Designing a minibinder against a Planctomycetaceae DNA adenine methyltransferase

How does a small protein grip a surface where greasy side chains mingle with exposed backbone and charge? That is the problem at this site on a DNA adenine methyltransferase from Planctomycetaceae. Nonpolar groups favor burial, while polar ones need new partners for the water they give up. All structures and binding effects here are computed, not measured.

Target sequence: MVQMRRLPVDQLLPAPYNPRKALQPGSDEYNRLERSLKEFDLVQPIVWNEQTKHVVGGHQRLSILKNWGEADIDVVVVSLTLEREKALNVALNNSQVGGDWDSDKLIDLLTDLNDNTEIDATLTGFDKKEINNILFIPALLPEEETEEEEELVVRVTIEVPHDNWEAVRPDFDHLIATHHLTTHIQLP

Starting binder, 64 residues: SPYYNPVVEQTALAAFLLSEDSPDEVDRQAREVGRTMARQGGVPPEEVEAFAAAFVERVREVRQ

This is the structural model for those sequences.
């Protein structure tokens, strides 16, 4: 079920697992979001799950609206199991500009979703590689290329004085191209 | 756009992607949500049904 409704702010409870860090009043991100709320049609609506009574998306917007003393707001109402609510929460937060993830809470949510066979964890808006990088799970990567490459490769680290780089670079480029080497070059 | 809010649309699409309702029920709900978005976005009354139909097609596409 998906509906658009106007609800009392007092009915909208924050989700305790929400993986985004709270914006601090007076921060640049808070002020930018607050300005957006004052001015625009382009504000992402708050999403609320009637089964759990949780706000699924829009925790920071809700915090600002409460500070302003709003009594009622327009929301997108869903009726989802807690599992699907968690997937939607990550998807909505992944689409947001600004703010930082709480890494421990994000890892916990993605672990729960990834272990659940009823839900495709890529519904969060993260692809399989991104999920693997966040969770550090080698079994979800292209398995033989990632793990076998580490067992089958010789790693070479070469420090080139930066003044010599232009002179040495063509020899590296030739070696890499000739033997199809995988390389990482870090410049100052 | 004065009669299109892509942020509201993307939020609604994400909600429908997670819906467990039947395809027919999703279509009905998506049409009603589409009408609401159109009216709130200032879509002329004679264009509201076309806007809603286009939104229903977007919902169908993301659920495939």
């Amino acid at each position: 079920m998906v509906q658009m409704r106007r609800l009392p702010v007092d009915q909208l409870l924050p989700a305790p697992y929400n993986p985004r860090k709270a914006l601090q009043p007076g921060s640049d991100e808070y002020n930018r979001l607050e300005r957006s709320l004052k001015e625009f049609d382009l504000v992402q609506p708050i999403v609320w799950n009637e089964q759990t009574k949780h706000v699924v998306g829009g925790h920071q917007r809700l915090s600002i609206l409460k500070n302003w003393g709003e009594a009622d707001i327009d929301v997108v109402v869903v009726s989802l199991t807690l599992e699907r609510e968690k997937a939607l929460n990550v998807a909505l937060n992944n689409s947001q500009v600004g703010g930082d993830w709480d890494s421990d809470k994000l890892i916990d949510l993605l672990t729960d979703l990834n272990d659940n066979t009823e839900i495709d964890a890529t519904l969060t808006g993260f692809d399989k590689k991104e999920i693997n990088n966040i969770l550090f799970i080698p079994a979800l990567l292209p398995e033989e290329e990632t793990e076998e490459e580490e067992e089958l490769v010789v790693r070479v680290t070469i420090e080139v004085p930066h003044d010599n780089w232009e002179a040495v670079r063509p020899d590296f480029d030739h070696l890499i191209a000739t033997h199809h080497l995988t390389t990482h070059i870090q410049l100052p | 756009s004065p009669y299109y809010n892509p942020v509201v649309e993307q939020t609604a699409l994400a909600a429908f992607l997670l819906s467990e309702d039947s395809p027919d029920e999703v279509d009905r709900q998506a049409r009603e949500v589409g009408r609401t978005m159109a009216r709130q976005g200032g879509v002329p009354p004679e264009e509201v049904e076309a806007f809603a139909a286009a939104f229903v097609e977007r919902v169908r596409e993301v659920r495939q």

The binder presents two helices and nearby loops to a site that includes the target's N-terminal stretch, Met1 to Met4, a loop around Pro45, and a helical patch around Arg84 and Leu88. Each candidate makes one substitution in the incumbent, the best design so far, and is compared with it.

1. F16Y adds a hydroxyl to Phe16, which sits in the binder's first helix against target Val2. Does it improve binding, or is it a liability? Prediction: a major liability. No reliable bound arrangement emerges, perhaps because this nonpolar contact offers the hydroxyl no partner.

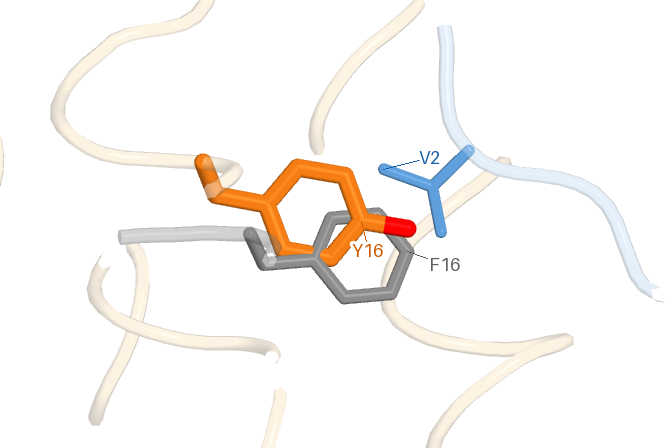
F16Y near target Val2, with the old side chain in gray, the new one in orange and target residues in blue. Each close-up shows one of several predicted models, with close polar atoms joined by dashes; the text goes by what most predictions agree on, which may be fewer bonds.

2. Gln29, in the binder's second helix, rests on target Met1 and hydrogen-bonds to the backbone of Val2. Is Q29Y an upgrade? Prediction: yes, and it becomes the incumbent. Tyr29 gives up the hydrogen bond but lies against both Met1 and Gln3, while binder Met37 loses touch with target Met4. A broad ring probably covers this stretch well enough to repay those losses.

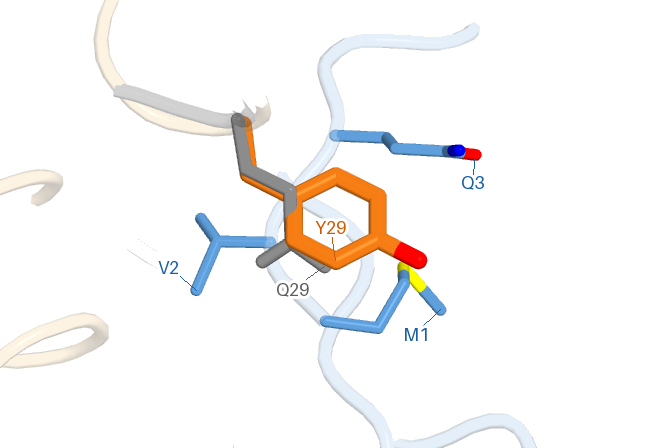
Q29Y with target Met1, Val2 and Gln3.

3. Binder Ser19, a loop residue, only grazes target Met1 and Leu80. Assume S19F is introduced: is binding predicted to drop? Prediction: yes, steeply. The candidate cannot be placed with confidence. The space beside a small residue need not be a pocket, and the ring may simply crowd the loop.

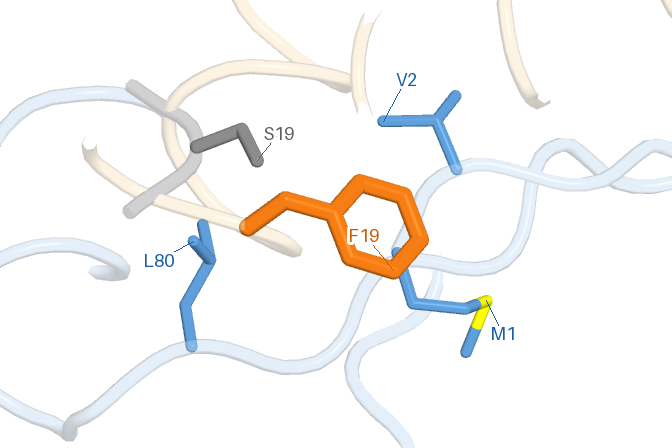
S19F laid onto the incumbent's pose, with target Met1, Val2 and Leu80.

4. T36F enlarges a residue in the binder's second helix that leans on target Met4. Does it help binding or hurt it? Prediction: it hurts. Phe36 still meets Met4, but binder Val33 loses its contacts with target Gln3 and Met4. The ring seems to prop its neighbor away from the surface.

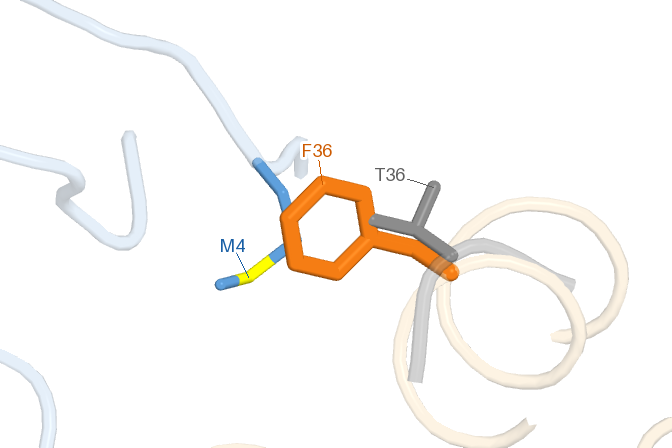
T36F beside target Met4.

5. Glu20, in a binder loop, lies against target Arg84 and forms a salt bridge with it. Is E20R an upgrade? Prediction: no, a large downgrade. The modelled complex has no dependable geometry. The likely cause is charge reversal, which turns an attractive pair into two positive groups facing each other.

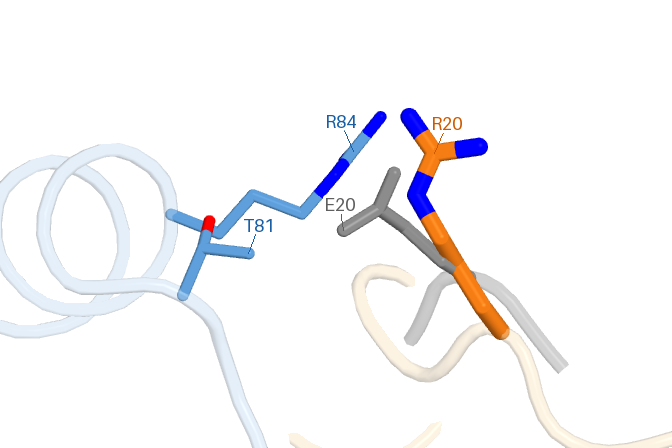
E20R with target Thr81 and Arg84.

6. Asn5, in the binder's opening loop, just brushes target Val43 in the incumbent. With N5R in place, is binding expected to drop? Prediction: yes, sharply. The binder adopts a different pose, in which Arg5 has no consistent partner. The contacts do not explain why so peripheral a position matters this much.

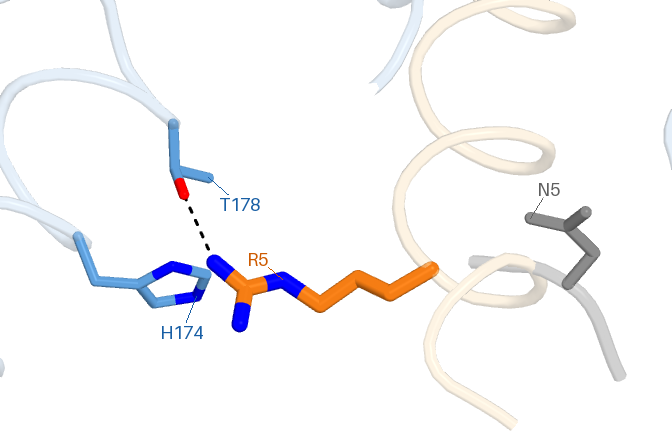
N5R with target His174 and Thr178, the incumbent laid onto the candidate's pose.

7. Y29I replaces the binder ring that covers target Met1 and Gln3 with a branched aliphatic group. Is that an improvement or a liability? Prediction: a severe liability. No convincing complex forms. Isoleucine offers neither tyrosine's flat face nor glutamine's hydrogen bond, which suggests that greasiness alone is insufficient here.

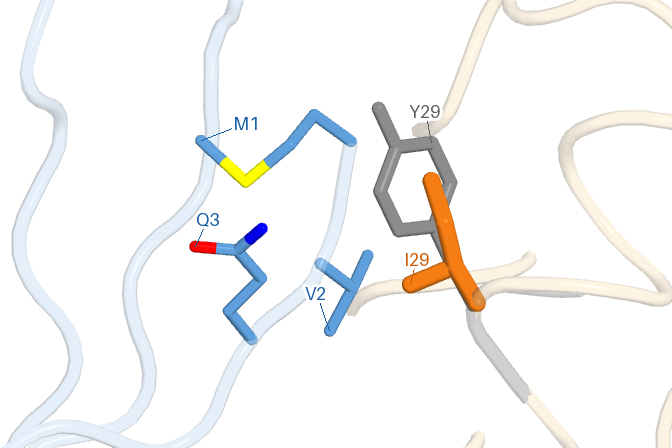
Y29I laid onto the incumbent's pose, with target Met1, Val2 and Gln3.

8. F16H puts a smaller, more polar ring at the binder's contact with target Val2. Is it an upgrade? Prediction: no, a big step down. The binder shifts to another pose, with His16 against target Leu123. Like tyrosine, histidine brings polar atoms to a spot that appears to prefer plain hydrocarbon.

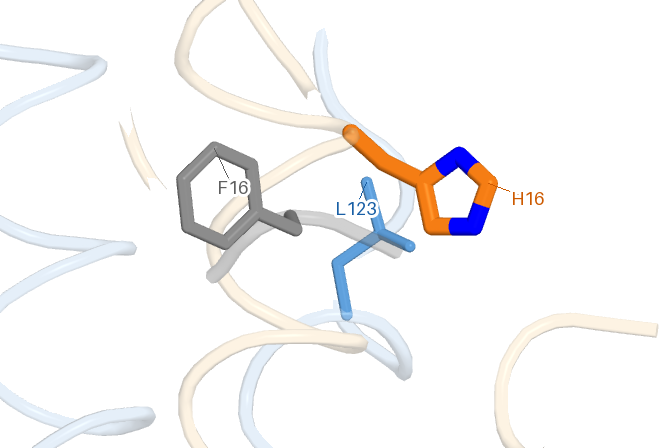
F16H with target Leu123, the incumbent laid onto the candidate's pose.

9. Binder Phe16 still contacts target Val2 in the design carrying Tyr29. Assume F16Y is made in this background: is binding predicted to fall? Prediction: yes, a long way. Tyr16 ends up against target Leu123 in an altered pose. Histidine found the same neighbor, hinting that neither polar ring sits comfortably in the original arrangement.

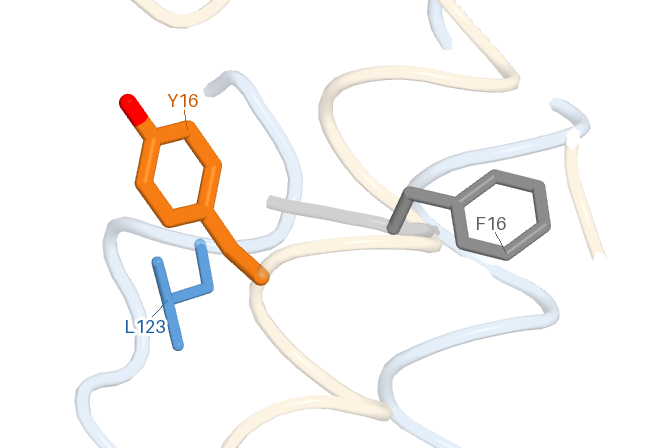
F16Y with target Leu123, the incumbent laid onto the candidate's pose.

10. A14G removes a methyl group from the binder's first helix, where it lightly touches target Leu88 and Leu92. Does binding gain or suffer? Prediction: it suffers badly. The binder's placement becomes uncertain. So faint a contact hardly accounts for that, but glycine also makes a backbone more flexible and may loosen the helix.

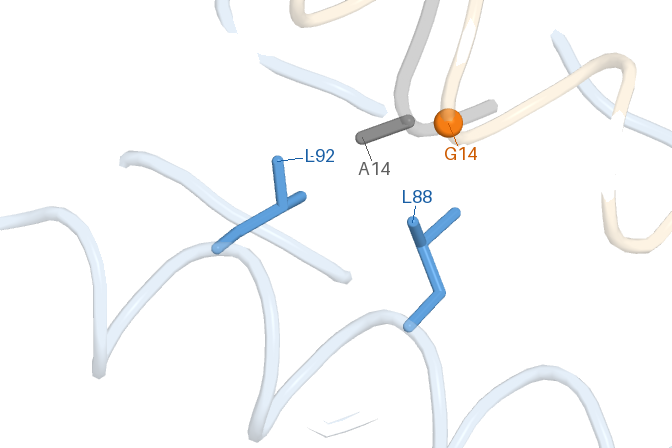
A14G with target Leu88 and Leu92.

11. Leu18, in the binder's first helix, nestles among target Leu80, Arg84, Leu88 and Leu123, and makes a backbone hydrogen bond with Arg84. Is L18H an upgrade? Prediction: no, a downgrade. His18 keeps that bond, touches Ala87 and Leu88, and hydrogen-bonds to the Leu123 backbone, but no longer fits snugly against Leu80, Arg84 or Leu123. Elsewhere, binder Met37 regains target Met4 and binder Tyr29 loses Gln3. The added hydrogen bond apparently cannot make up for the lost packing.

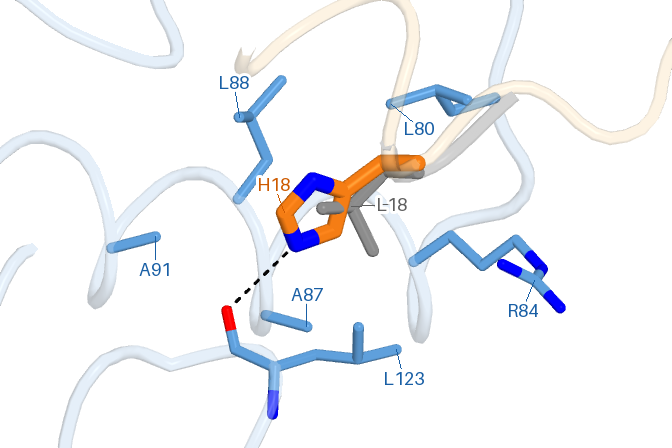
L18H among target Leu80, Arg84, Ala87, Leu88, Ala91 and Leu123.

12. Thr11, in the binder's first helix, sits against target Pro45. If T11W is introduced, is binding expected to weaken? Prediction: yes, greatly. No trustworthy binding mode is found. Tryptophan is probably too large for a place where the helix runs close to the target.

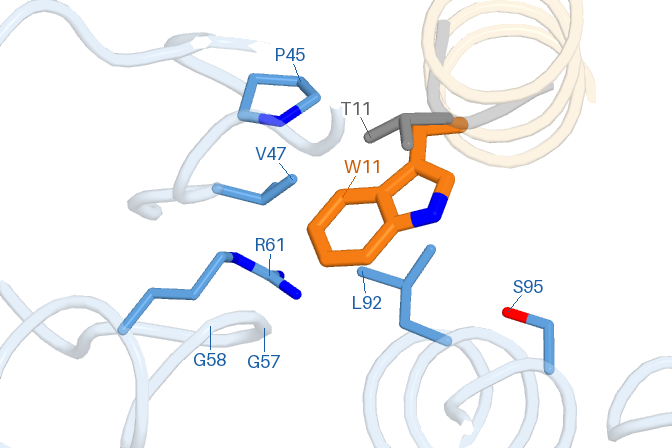
T11W with nearby target residues, including Pro45, Val47, Arg61 and Leu92.

13. L18R puts a long, charged side chain where binder Leu18 meets target Leu80, Arg84, Leu88 and Leu123. Does it improve binding, or is it a liability? Prediction: a serious liability. The candidate finds no well-defined position. Burying a positive charge among leucines, next to another arginine, is likely to be costly.

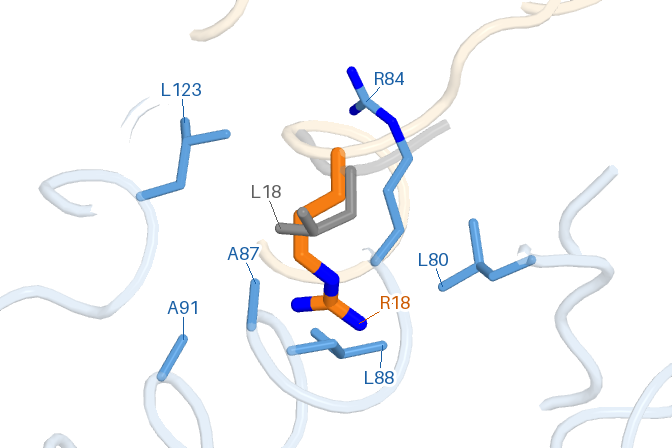
L18R laid onto the incumbent's pose, with target residues including Leu80, Arg84, Leu88 and Leu123.

14. Asp21, in a binder loop, hydrogen-bonds to the backbone of target Met1. Is D21N, which keeps the shape and removes the charge, an upgrade? Prediction: no, a steep downgrade. The partners cannot be reliably positioned together. A carboxylate is a stronger hydrogen-bond acceptor than an amide, and it may also be drawn to the positive amino terminus of the modelled chain.

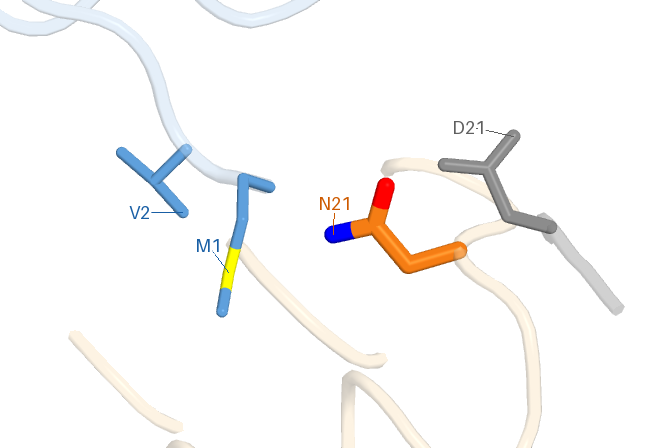
D21N with target Met1 and Val2.

15. L18M swaps binder leucine for an unbranched side chain in the pocket formed by target Leu80, Arg84, Leu88 and Leu123. Is binding predicted to drop? Prediction: no, it rises, and this candidate becomes the incumbent. Met18 retains all three leucines and the backbone hydrogen bond with Arg84, while trading its packing against Arg84 for Ala87. Flexible and nonpolar, methionine plausibly follows the pocket's shape without the polarity of histidine or arginine.

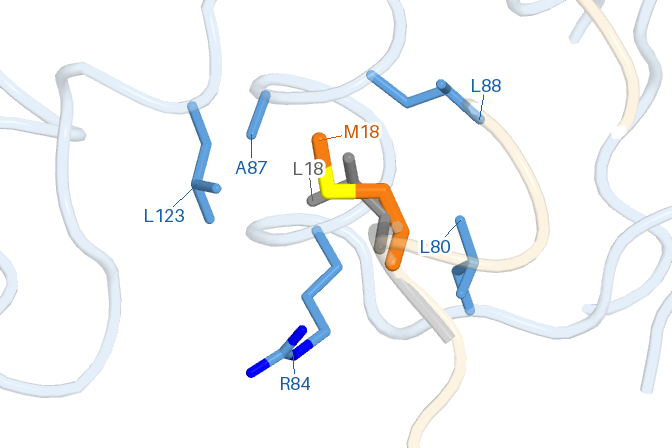
L18M among target Leu80, Arg84, Ala87, Leu88 and Leu123.

16. F16Y now enters a binder carrying both Tyr29 and Met18, with Phe16 still against target Val2. Does it help or hinder? Prediction: it hinders binding severely. No credible bound structure results. With the same outcome in each background, the hydroxyl itself looks like the problem.

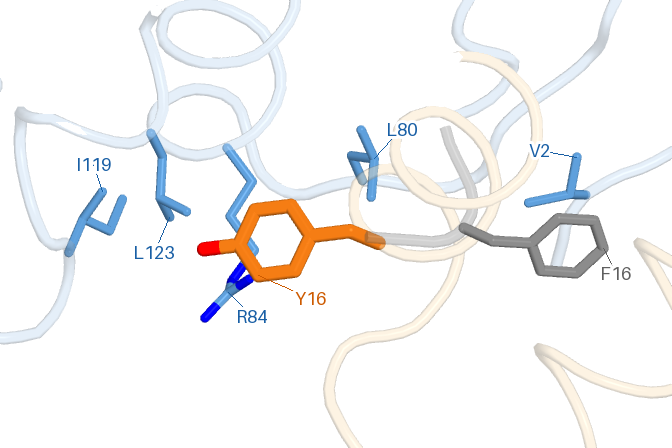
F16Y laid onto the incumbent's pose, with target Val2, Leu80, Arg84, Ile119 and Leu123.

17. Ala12, in the binder's first helix, has no consistent contact with the target. Is A12L an upgrade? Prediction: yes, and it takes over as incumbent. Leu12 reaches Val76 on a target strand. It likely covers nonpolar surface that alanine is too short to use, while still suiting a helix.

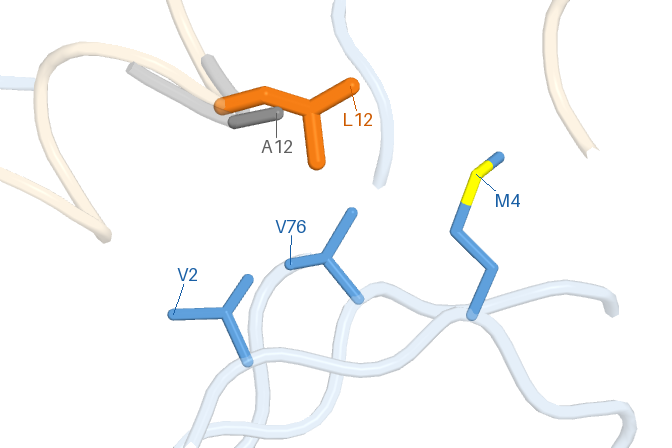
A12L with target Val2, Met4 and Val76.

The best design overall carries A12L+L18M+Q29Y. It is predicted to bind far better than the starting design, and its interface is modelled with confidence.

Final binder: SPYYNPVVEQTLLAAFLMSEDSPDEVDRYAREVGRTMARQGGVPPEEVEAFAAAFVERVREVRQ

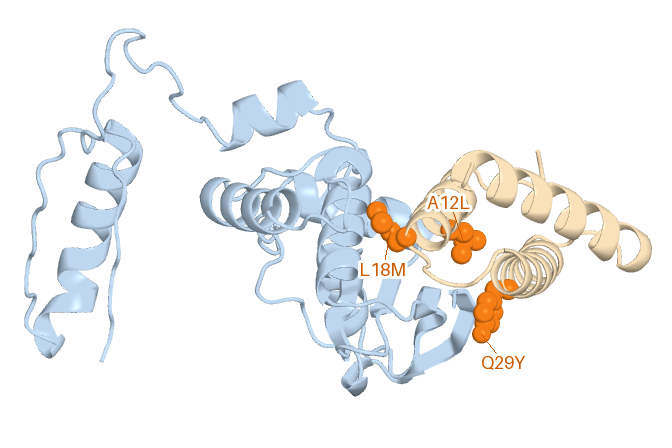
The final complex, with the target in pale blue, the binder in pale orange and the changed side chains as orange spheres.

So what does this target want? The predictions favor a largely nonpolar first helix on the binder: leucine at 12 to reach target Val76, phenylalanine at 16 against Val2, and methionine at 18 among Leu80, Ala87, Leu88 and Leu123. Binder Val7, Val8, Ala15, Leu17 and Val33 add further contacts, though none is varied here.

They also favor tyrosine at binder position 29 to cover target Met1 and Gln3, and acidic residues in the connecting loop, with Glu20 paired to Arg84 and Asp21 to the Met1 backbone. Compact threonines suit position 11, which touches target Pro45 and in the final design hydrogen-bonds to Gln44, and position 36, against Met4.

The things to avoid, by these predictions, are polar rings at 16 and 18, arginine at 5, 18 or 20, loss of the charge at 21, isoleucine at 29, glycine at 14, and bulky aromatics at 11, 19 and 36. Extra size appears to pay only where there is room for it and a matching surface within reach.